Scientist: The target is a minor tail protein, or possibly one domain of it. Its sequence is: MTVTVTVIVLEEGVRRELEFTGIMSNGVEFNPKTGTLTLWEEKGKLLNSRWVVPFVSHYNVTDELQW

The starting binder is a nanobody, numbered sequentially rather than by an antibody scheme: EVQLVESGGGVVQPGGSLRLSCAASGFTFSKSLLYWYRQAAGIERELIASISRDGGTVYVKSVKGRFTISRDNSENTMYLQMNSLRAEDTGLYYCAKDEYDDEDGEYYLLVDIKYWGQGTLVTVSS

Co-folded model of the target and the binder:
Amino acid sequence: MTVTVTVIVLEEGVRRELEFTGIMSNGVEFNPKTGTLTLWEEKGKLLNSRWVVPFVSHYNVTDELQW
Amino acid sequence: EVQLVESGGGVVQPGGSLRLSCAASGFTFSKSLLYWYRQAAGIERELIASISRDGGTVYVKSVKGRFTISRDNSENTMYLQMNSLRAEDTGLYYCAKDEYDDEDGEYYLLVDIKYWGQGTLVTVSS
């Protein structure tokens, strides 16, 4: 089961909006002290692959299943 | 020695398509996080898409749904399929790699990029 995560990054005043797909539904971890978002890819190829995204100001998780 | 060589750029009309290739050598391609950047005249290079060793992808909003990043580890080649091209997509397109090989699947996005190709020019004009 996967989710799509939209992430707003603010780095040195430059705003970027990124979209990640294939993220585990339980694989979204935000550290508010560092502003870092960790996004774990769905298992099935390599174990525990993850994105580490700095300077995150906002993120939104959209479930691919309606439940 | 790390080498990244882009190809496939050209002149297209708005709404057209191009497929860019990035031939890579000098590192373990299958273990690497890879990027496409672009640079329009007068601005800094900008991230447009990235692909993990496992095929996970990220896109900036301006290209999502129009561009598709992919990789073929057996050919040591990354691709960017660009559809529905617009004038603002005009620029020099680079493939890129940071200095790290991923040992445990941890991909640090927006770090300093160490290795760049020479770039391939994409011009979208009516």
């Amino acid at each position: 089961m996967t989710v799509t995560v939209t992430v707003i990054v603010l780095e040195e005043g430059v705003r970027r909006e990124l979209e990640f797909t294939g993220i585990m539904s339980n694989g979204v971890e935000f550290n508010p002290k560092t502003g870092t978002l960790t996004l774990w890819e769905e298992k099935g190829k390599l174990l525990n692959s993850r994105w580490v995204v700095p300077f995150v100001s906002h993120y939104n998780v959209t479930d691919e299943l309606q439940w | 020695e790390v080498q990244l060589v882009e190809s496939g750029g050209g002149v297209v009309q708005p709404g057209g398509s191009l497929r860019l290739s990035c031939a890579a050598s000098g590192f373990t391609f299958s273990k690497s996080l890879l990027y496409w950047y672009r640079q329009a005249a007068g601005i800094e290079r900008e991230l447009i898409a990235s692909i993990s060793r496992d095929g996970g992808t990220v896109y900036v909003k301006s290209v999502k749904g129009r561009f598709t990043i992919s990789r073929d580890n057996s050919e040591n080649t990354m691709y960017l399929q660009m559809n529905s091209l617009r004038a603002e997509d005009t620029g020099l397109y680079y493939c890129a790699k940071d200095e790290y090989d991923d040992e445990d699947g941890e991909y640090y996005l927006l770090v300093d990029i160490k290795y760049w190709g020479q770039g391939t020019l994409v011009t979208v004009s009516s």

Where does it sit?

Colleague: On a set of strands and neighbouring loops. Its CDR1, CDR2 and CDR3 gather around target Trp51, beside the hydrophobic Leu18 and Phe20. CDR3 pairs its backbone with target Arg50 and Val52, while CDR2 and the adjoining framework pair with Glu19 and Glu17. All structures and binding changes here are computed, with no measurement to confirm them.

Scientist: Should I expect Val58→Tyr with Leu110→Ile in the binder to boost binding?

Colleague: No, expect a steep decline. Val58 originally nestles among target Leu18, Phe20 and Trp51, and Leu110 meets target Val9 and Pro54. The mutant cannot be placed reliably. Tyrosine may be too bulky, though either edit could be responsible.

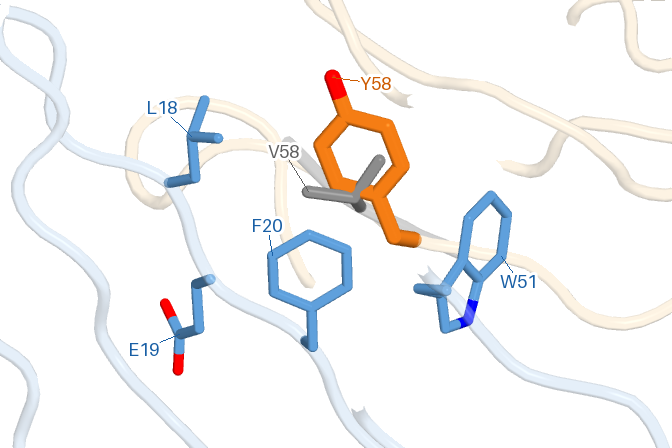
Val58→Tyr, with the old side chain gray, the new one orange, and target Leu18, Phe20 and Trp51 blue. Dashes in these pictures mark polar contacts in a single prediction; the text follows the consensus of the predictions, so the two can differ.

Scientist: What is your verdict on Ser52→Asn with Leu109→Val: help, hindrance or neither?

Colleague: Neither, by prediction. Asparagine preserves serine's hydrogen bond to target Glu41 and its contact with Trp51. The shorter valine loses target Val53 but keeps Phe20, Trp51 and the backbone bond to Val52. The starting design remains the current lead.

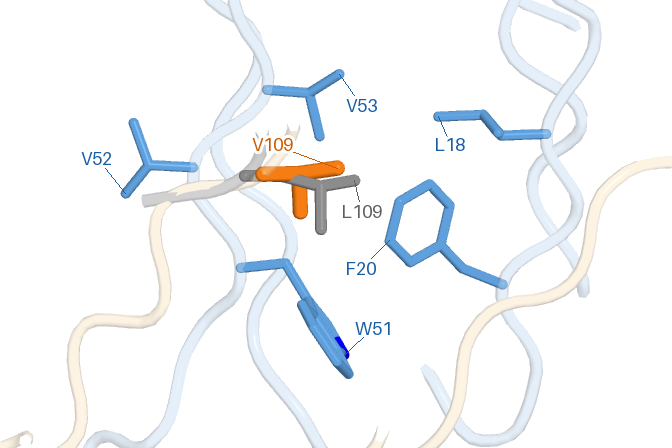
Leu109→Val beside target Phe20, Trp51, Val52 and Val53.

Scientist: Does Ser50→Met with Thr57→Lys enhance binding?

Colleague: No, predicted binding is about the same, so neither edit is kept. Methionine rests against target Trp51 as serine does, and lysine, like threonine, only grazes the target around Thr21. The longer side chains seem to find nothing new to hold.

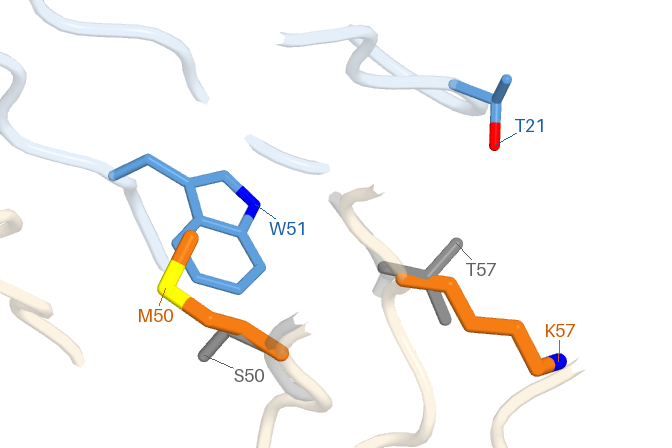
Thr57→Lys and Ser50→Met with target Thr21 and Trp51.

Scientist: Does the mutant with Ser52→Pro and Tyr108→Phe match, exceed or fall short of the current lead?

Colleague: It is predicted to fall short. Proline still touches target Trp51 but cannot donate serine's hydrogen bond to Glu41, and binder Asp54 loses its bond to target Ser49. Phenylalanine keeps tyrosine's contact with target Val52, making proline the likelier cause.

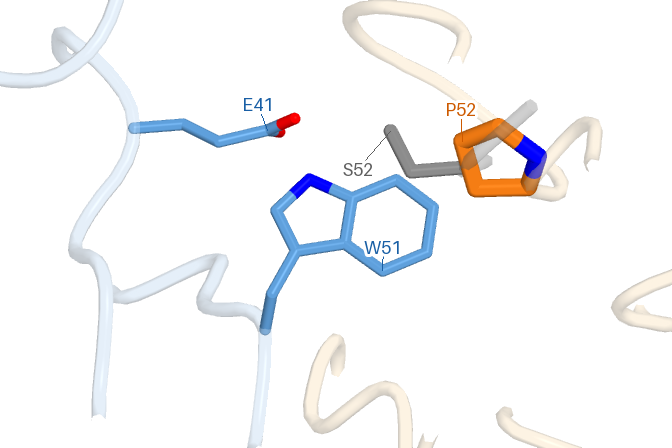
Ser52→Pro with target Glu41 and Trp51.

Scientist: Does Asp54→Thr with Val58→Tyr damage binding?

Colleague: It does; predicted binding suffers badly. Asp54 hydrogen-bonds to target Ser49 near the like-charged Glu41, but there is no dependable mutant structure to compare. Both Tyr58 mutants fare this way, suggesting that the ring crowds the target's hydrophobic patch.

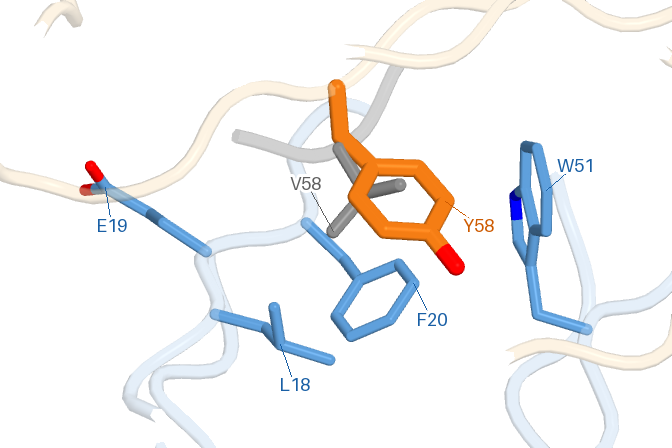
Val58→Tyr beside target Leu18, Glu19, Phe20 and Trp51.

Scientist: Should I expect a boost from Leu33→Val with Ser52→Lys?

Colleague: No, expect a large drop. Both original residues lean on target Trp51, and the mutant finds no convincing placement. Lysine could complement target Glu41 in charge yet be too long here, or valine may lack reach.

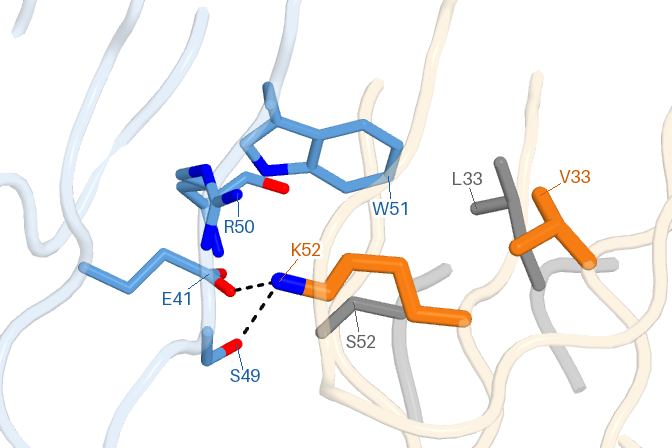
Ser52→Lys and Leu33→Val near target Glu41, Ser49 and Trp51.

Scientist: Is Asp54→Phe with Val58→Leu a help, a hindrance or neither?

Colleague: A predicted help, and this becomes the current lead. Phe54 gives up aspartate's hydrogen bond to lie against target Lys43, Gly44, Leu47 and Ser49. It plausibly relieves repulsion from target Glu41 while covering that loop. Leu58 keeps valine's hydrophobic partners with a larger side chain, so both edits may contribute.

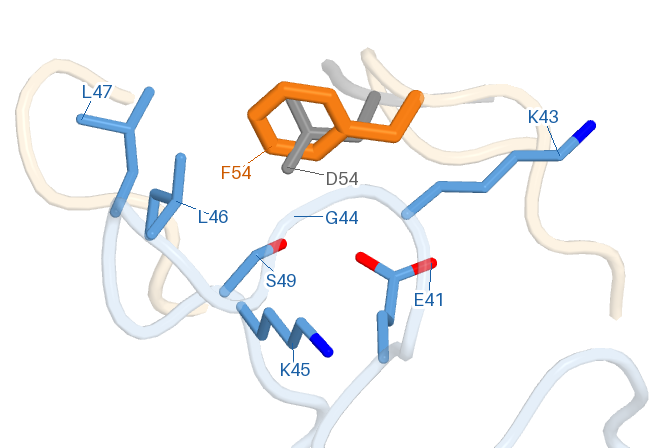
Asp54→Phe with target Glu41, Lys43, Gly44, Leu47 and Ser49.

Scientist: Does Phe54→Gly with Leu110→Phe enhance binding?

Colleague: No, it reduces predicted binding. Phe110 keeps leucine's contact with target Pro54 and adds Val9, Arg16 and Leu18, but glycine leaves the loop around target Lys43 almost untouched. The added contacts apparently cannot make up for the missing ring.

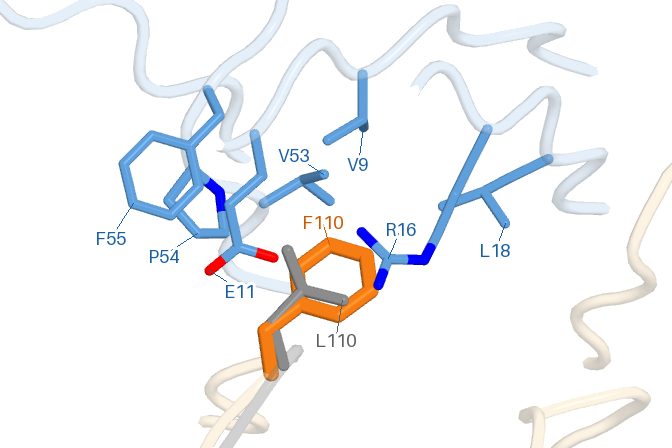
Leu110→Phe among target Val9, Arg16, Leu18 and Pro54.

Scientist: How does Leu58→Ile with Tyr107→Trp compare with the current lead?

Colleague: It falls short in the prediction. Isoleucine keeps leucine's partners. Trp107 retains the backbone bonds to target Arg50 and Val52, but leans on Ser49 instead of Arg50 and Trp51. That shift may be costly, as may isoleucine's different branching.

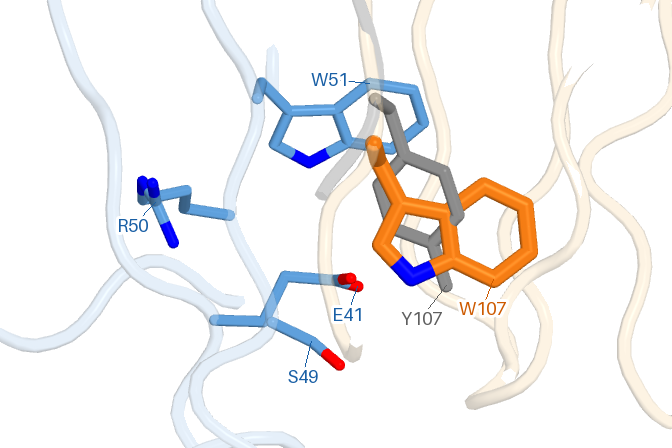
Tyr107→Trp beside target Ser49, Arg50 and Trp51.

Scientist: Does Gly105→Ser with Tyr108→Arg damage binding?

Colleague: It doesn't; predicted binding improves, and both edits join the current lead. Ser105 trades glycine's backbone hydrogen bond to target Ser49 for close packing there, while staying paired with Arg50. Binder Tyr107 gains a hydrogen bond to target Ser49, and Arg108 touches target Val52 as tyrosine does. Serine may steady CDR3, but the two edits' effects cannot be separated.

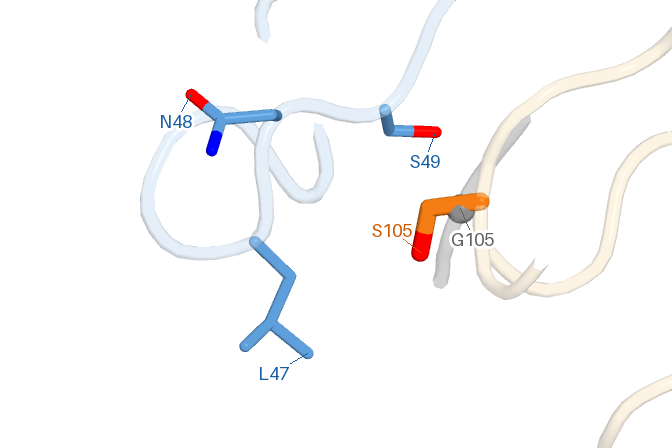
Gly105→Ser with target Leu47, Asn48 and Ser49.

Scientist: Should I expect Phe54→Leu with Tyr59→Asn to boost binding?

Colleague: No, expect a decline. Leu54 keeps target Ser49 but exchanges Lys43, Gly44 and Leu47 for the acidic Glu41 and Glu42, probably poorer company for a hydrophobic group. Asn59 preserves the backbone bond to target Glu19, though losing tyrosine's ring could also matter.

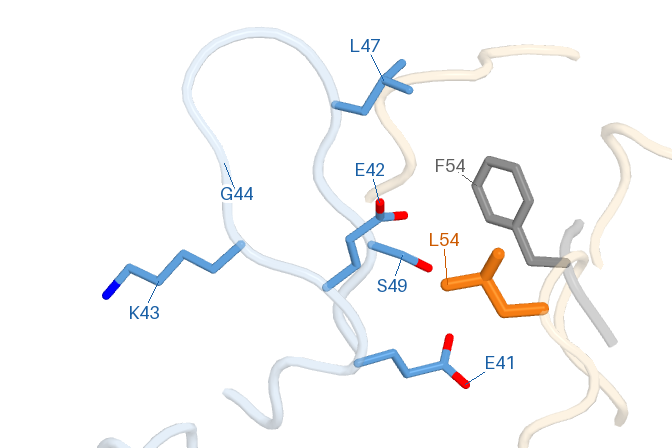
Phe54→Leu near target Glu41, Glu42, Lys43 and Ser49.

Scientist: What is your verdict on Ile51→Met with Thr57→Tyr?

Colleague: A predicted hindrance. Binder position 51 only brushes target Trp51 either way. Position 57 goes from marginal contact to a backbone bond with target Thr21, but binder Tyr107 loses its bond to target Ser49 and its packing against Arg50, which may outweigh that gain.

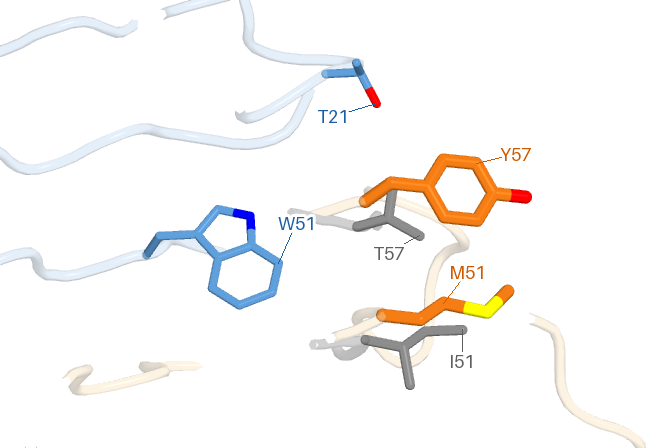
Thr57→Tyr and Ile51→Met with target Thr21 and Trp51.

Scientist: Does Gly56→Ser with Arg108→Asn enhance binding?

Colleague: No, modelled binding weakens. Where glycine hardly engages, serine hydrogen-bonds to target Glu41 and touches Trp51. Asparagine, however, largely loses arginine's contact with target Val52. That reach, or glycine's backbone freedom, may be worth more than the new bond.

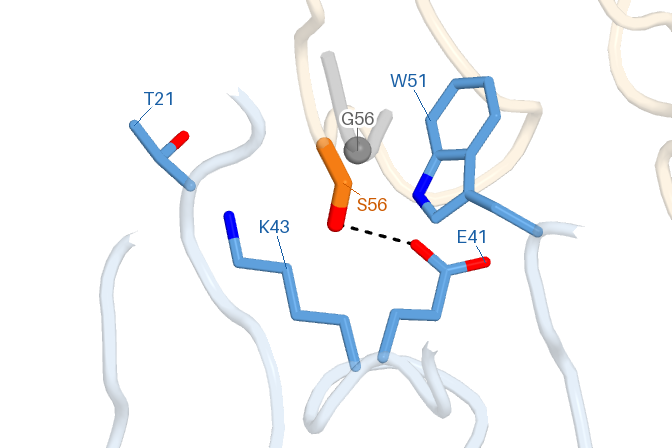
Gly56→Ser beside target Thr21, Glu41, Lys43 and Trp51.

Scientist: Does Leu58→Ile with Leu109→Tyr match, exceed or trail the current lead?

Colleague: It is expected to trail. Ile58 adds target Leu18. Tyr109 keeps its backbone bond but leaves target Phe20 and Trp51 for Val9, Leu18, Val53 and Pro54, and binder Ser50 also loses Trp51. Covering those central aromatics seems to matter more than spreading outward.

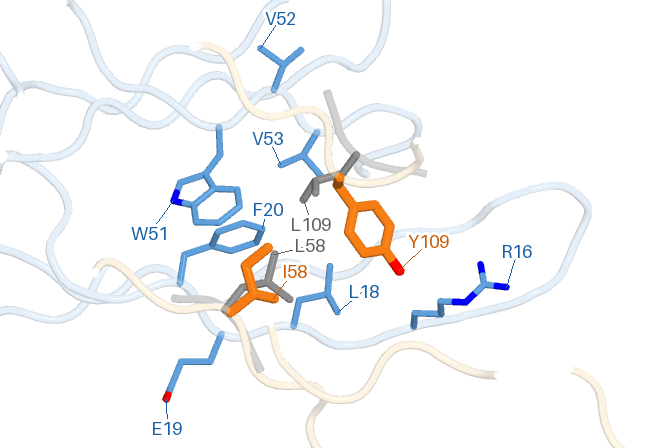
Leu109→Tyr and Leu58→Ile among target Leu18, Phe20, Trp51 and Val53.

Scientist: Does Leu58→Val with Ser105→Gly damage binding?

Colleague: It does; computed binding suffers. Both edits restore starting residues. Valine keeps target Phe20 and Trp51 and adds Leu18, while glycine stays bonded to target Arg50 but loses the packing against Ser49. At least one of Leu58 and Ser105 therefore appears useful.

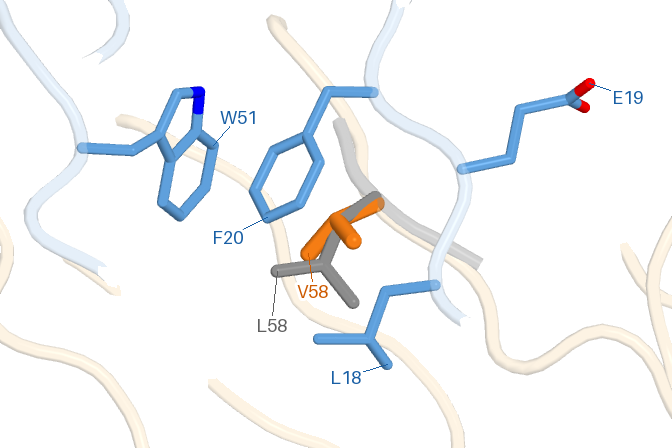
Leu58→Val with target Leu18, Phe20 and Trp51.

Scientist: Should I expect a boost from Ser105→Gly with Leu110→Gly?

Colleague: No, a decline is expected. Packing against target Ser49 goes again, along with leucine's contacts to target Val9, Arg16 and Pro54. The glycines probably both uncover target surface and loosen CDR3.

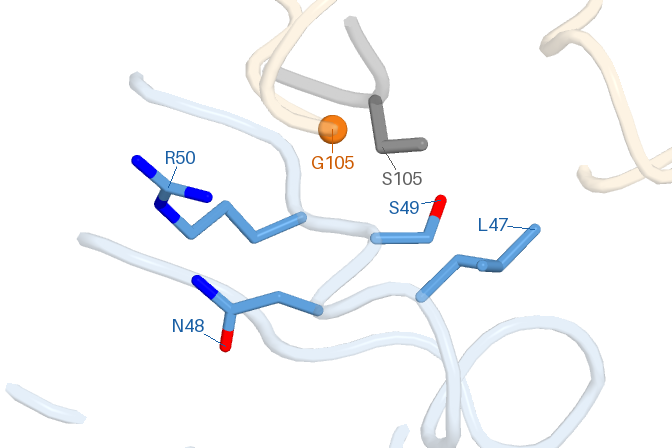
Ser105→Gly near target Asn48, Ser49 and Arg50.

Scientist: Would Leu33→Tyr with Thr57→Met help, hinder or do neither?

Colleague: Hinder, and severely, by prediction. Tyr33 keeps leucine's contact with target Trp51 and adds hydrogen bonds to Glu41 and Ser49, while Met57 gains a backbone bond to target Thr21. Binder Tyr107 loses its Ser49 bond and Arg50 packing. The new ring may crowd this region, but the contacts don't explain so large a drop.

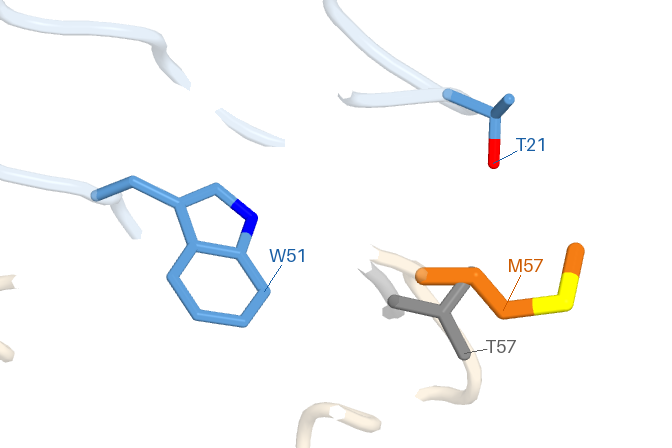
Thr57→Met with target Thr21 and Trp51.

Scientist: Does Ser50→Asp with Thr57→Ile enhance binding?

Colleague: No, it greatly reduces predicted binding. Asp50 touches target Trp51 as serine does, and Ile57 gains the backbone bond to target Thr21, so contacts alone give no explanation. Since uncharged methionine is tolerated at 50, burying a charge beside tryptophan is a plausible cost.

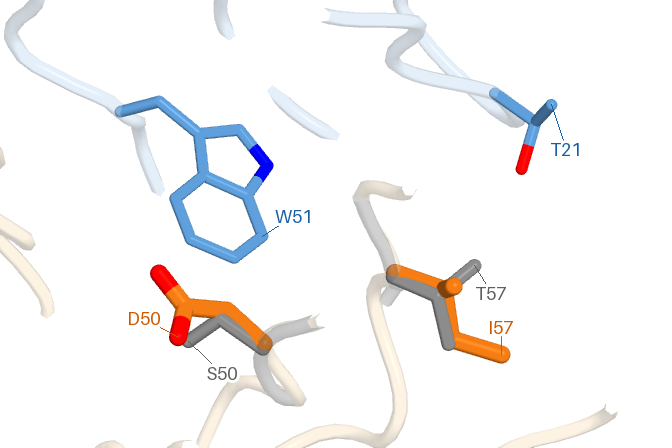
Thr57→Ile and Ser50→Asp with target Thr21 and Trp51.

Scientist: Which design comes out best overall?

Colleague: The one carrying Asp54→Phe, Val58→Leu, Gly105→Ser and Tyr108→Arg. It is predicted to bind far better than the start, with moderate confidence in its modelled interface. Its sequence is: EVQLVESGGGVVQPGGSLRLSCAASGFTFSKSLLYWYRQAAGIERELIASISRFGGTLYVKSVKGRFTISRDNSENTMYLQMNSLRAEDTGLYYCAKDEYDDEDSEYRLLVDIKYWGQGTLVTVSS

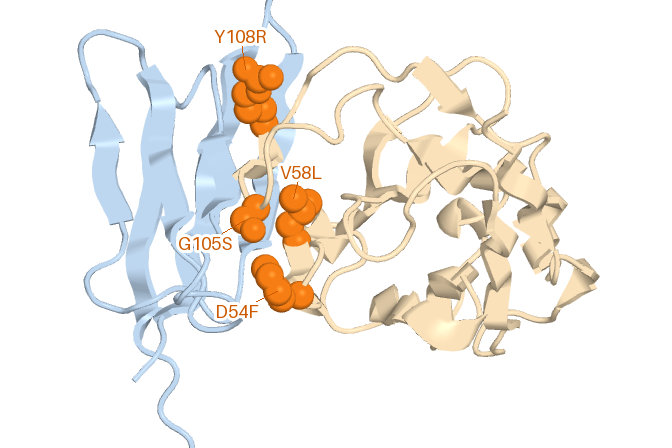
The whole final complex, with the target pale blue, the binder pale orange and side chains that differ from the start as orange spheres.

Scientist: So what does this target want from a binder?

Colleague: The predictions favor a snug, uncharged surround for target Trp51 and Phe20: leucines at binder positions 33, 58 and 109, serine or methionine at 50, and a small hydrogen-bond donor at 52 for target Glu41. They favor phenylalanine at 54 against the target loop, serine at 105 and tyrosine at 107 beside target Ser49, a long side chain at 108 reaching target Val52, and leucine at 110. The backbone pairing stays throughout the leads, and the best design keeps the salt bridges from binder Lys61, Lys64 and Glu106 to target Glu17, Glu19 and Arg50, respectively.

Because the edits come in pairs, each preference is an inference. The predictions argue most against tyrosine at 58 or 33, aspartate at 50, lysine or proline at 52, and stripping the side chain from 54 or 110. They also discourage adding peripheral contacts at the expense of the fit around target Trp51.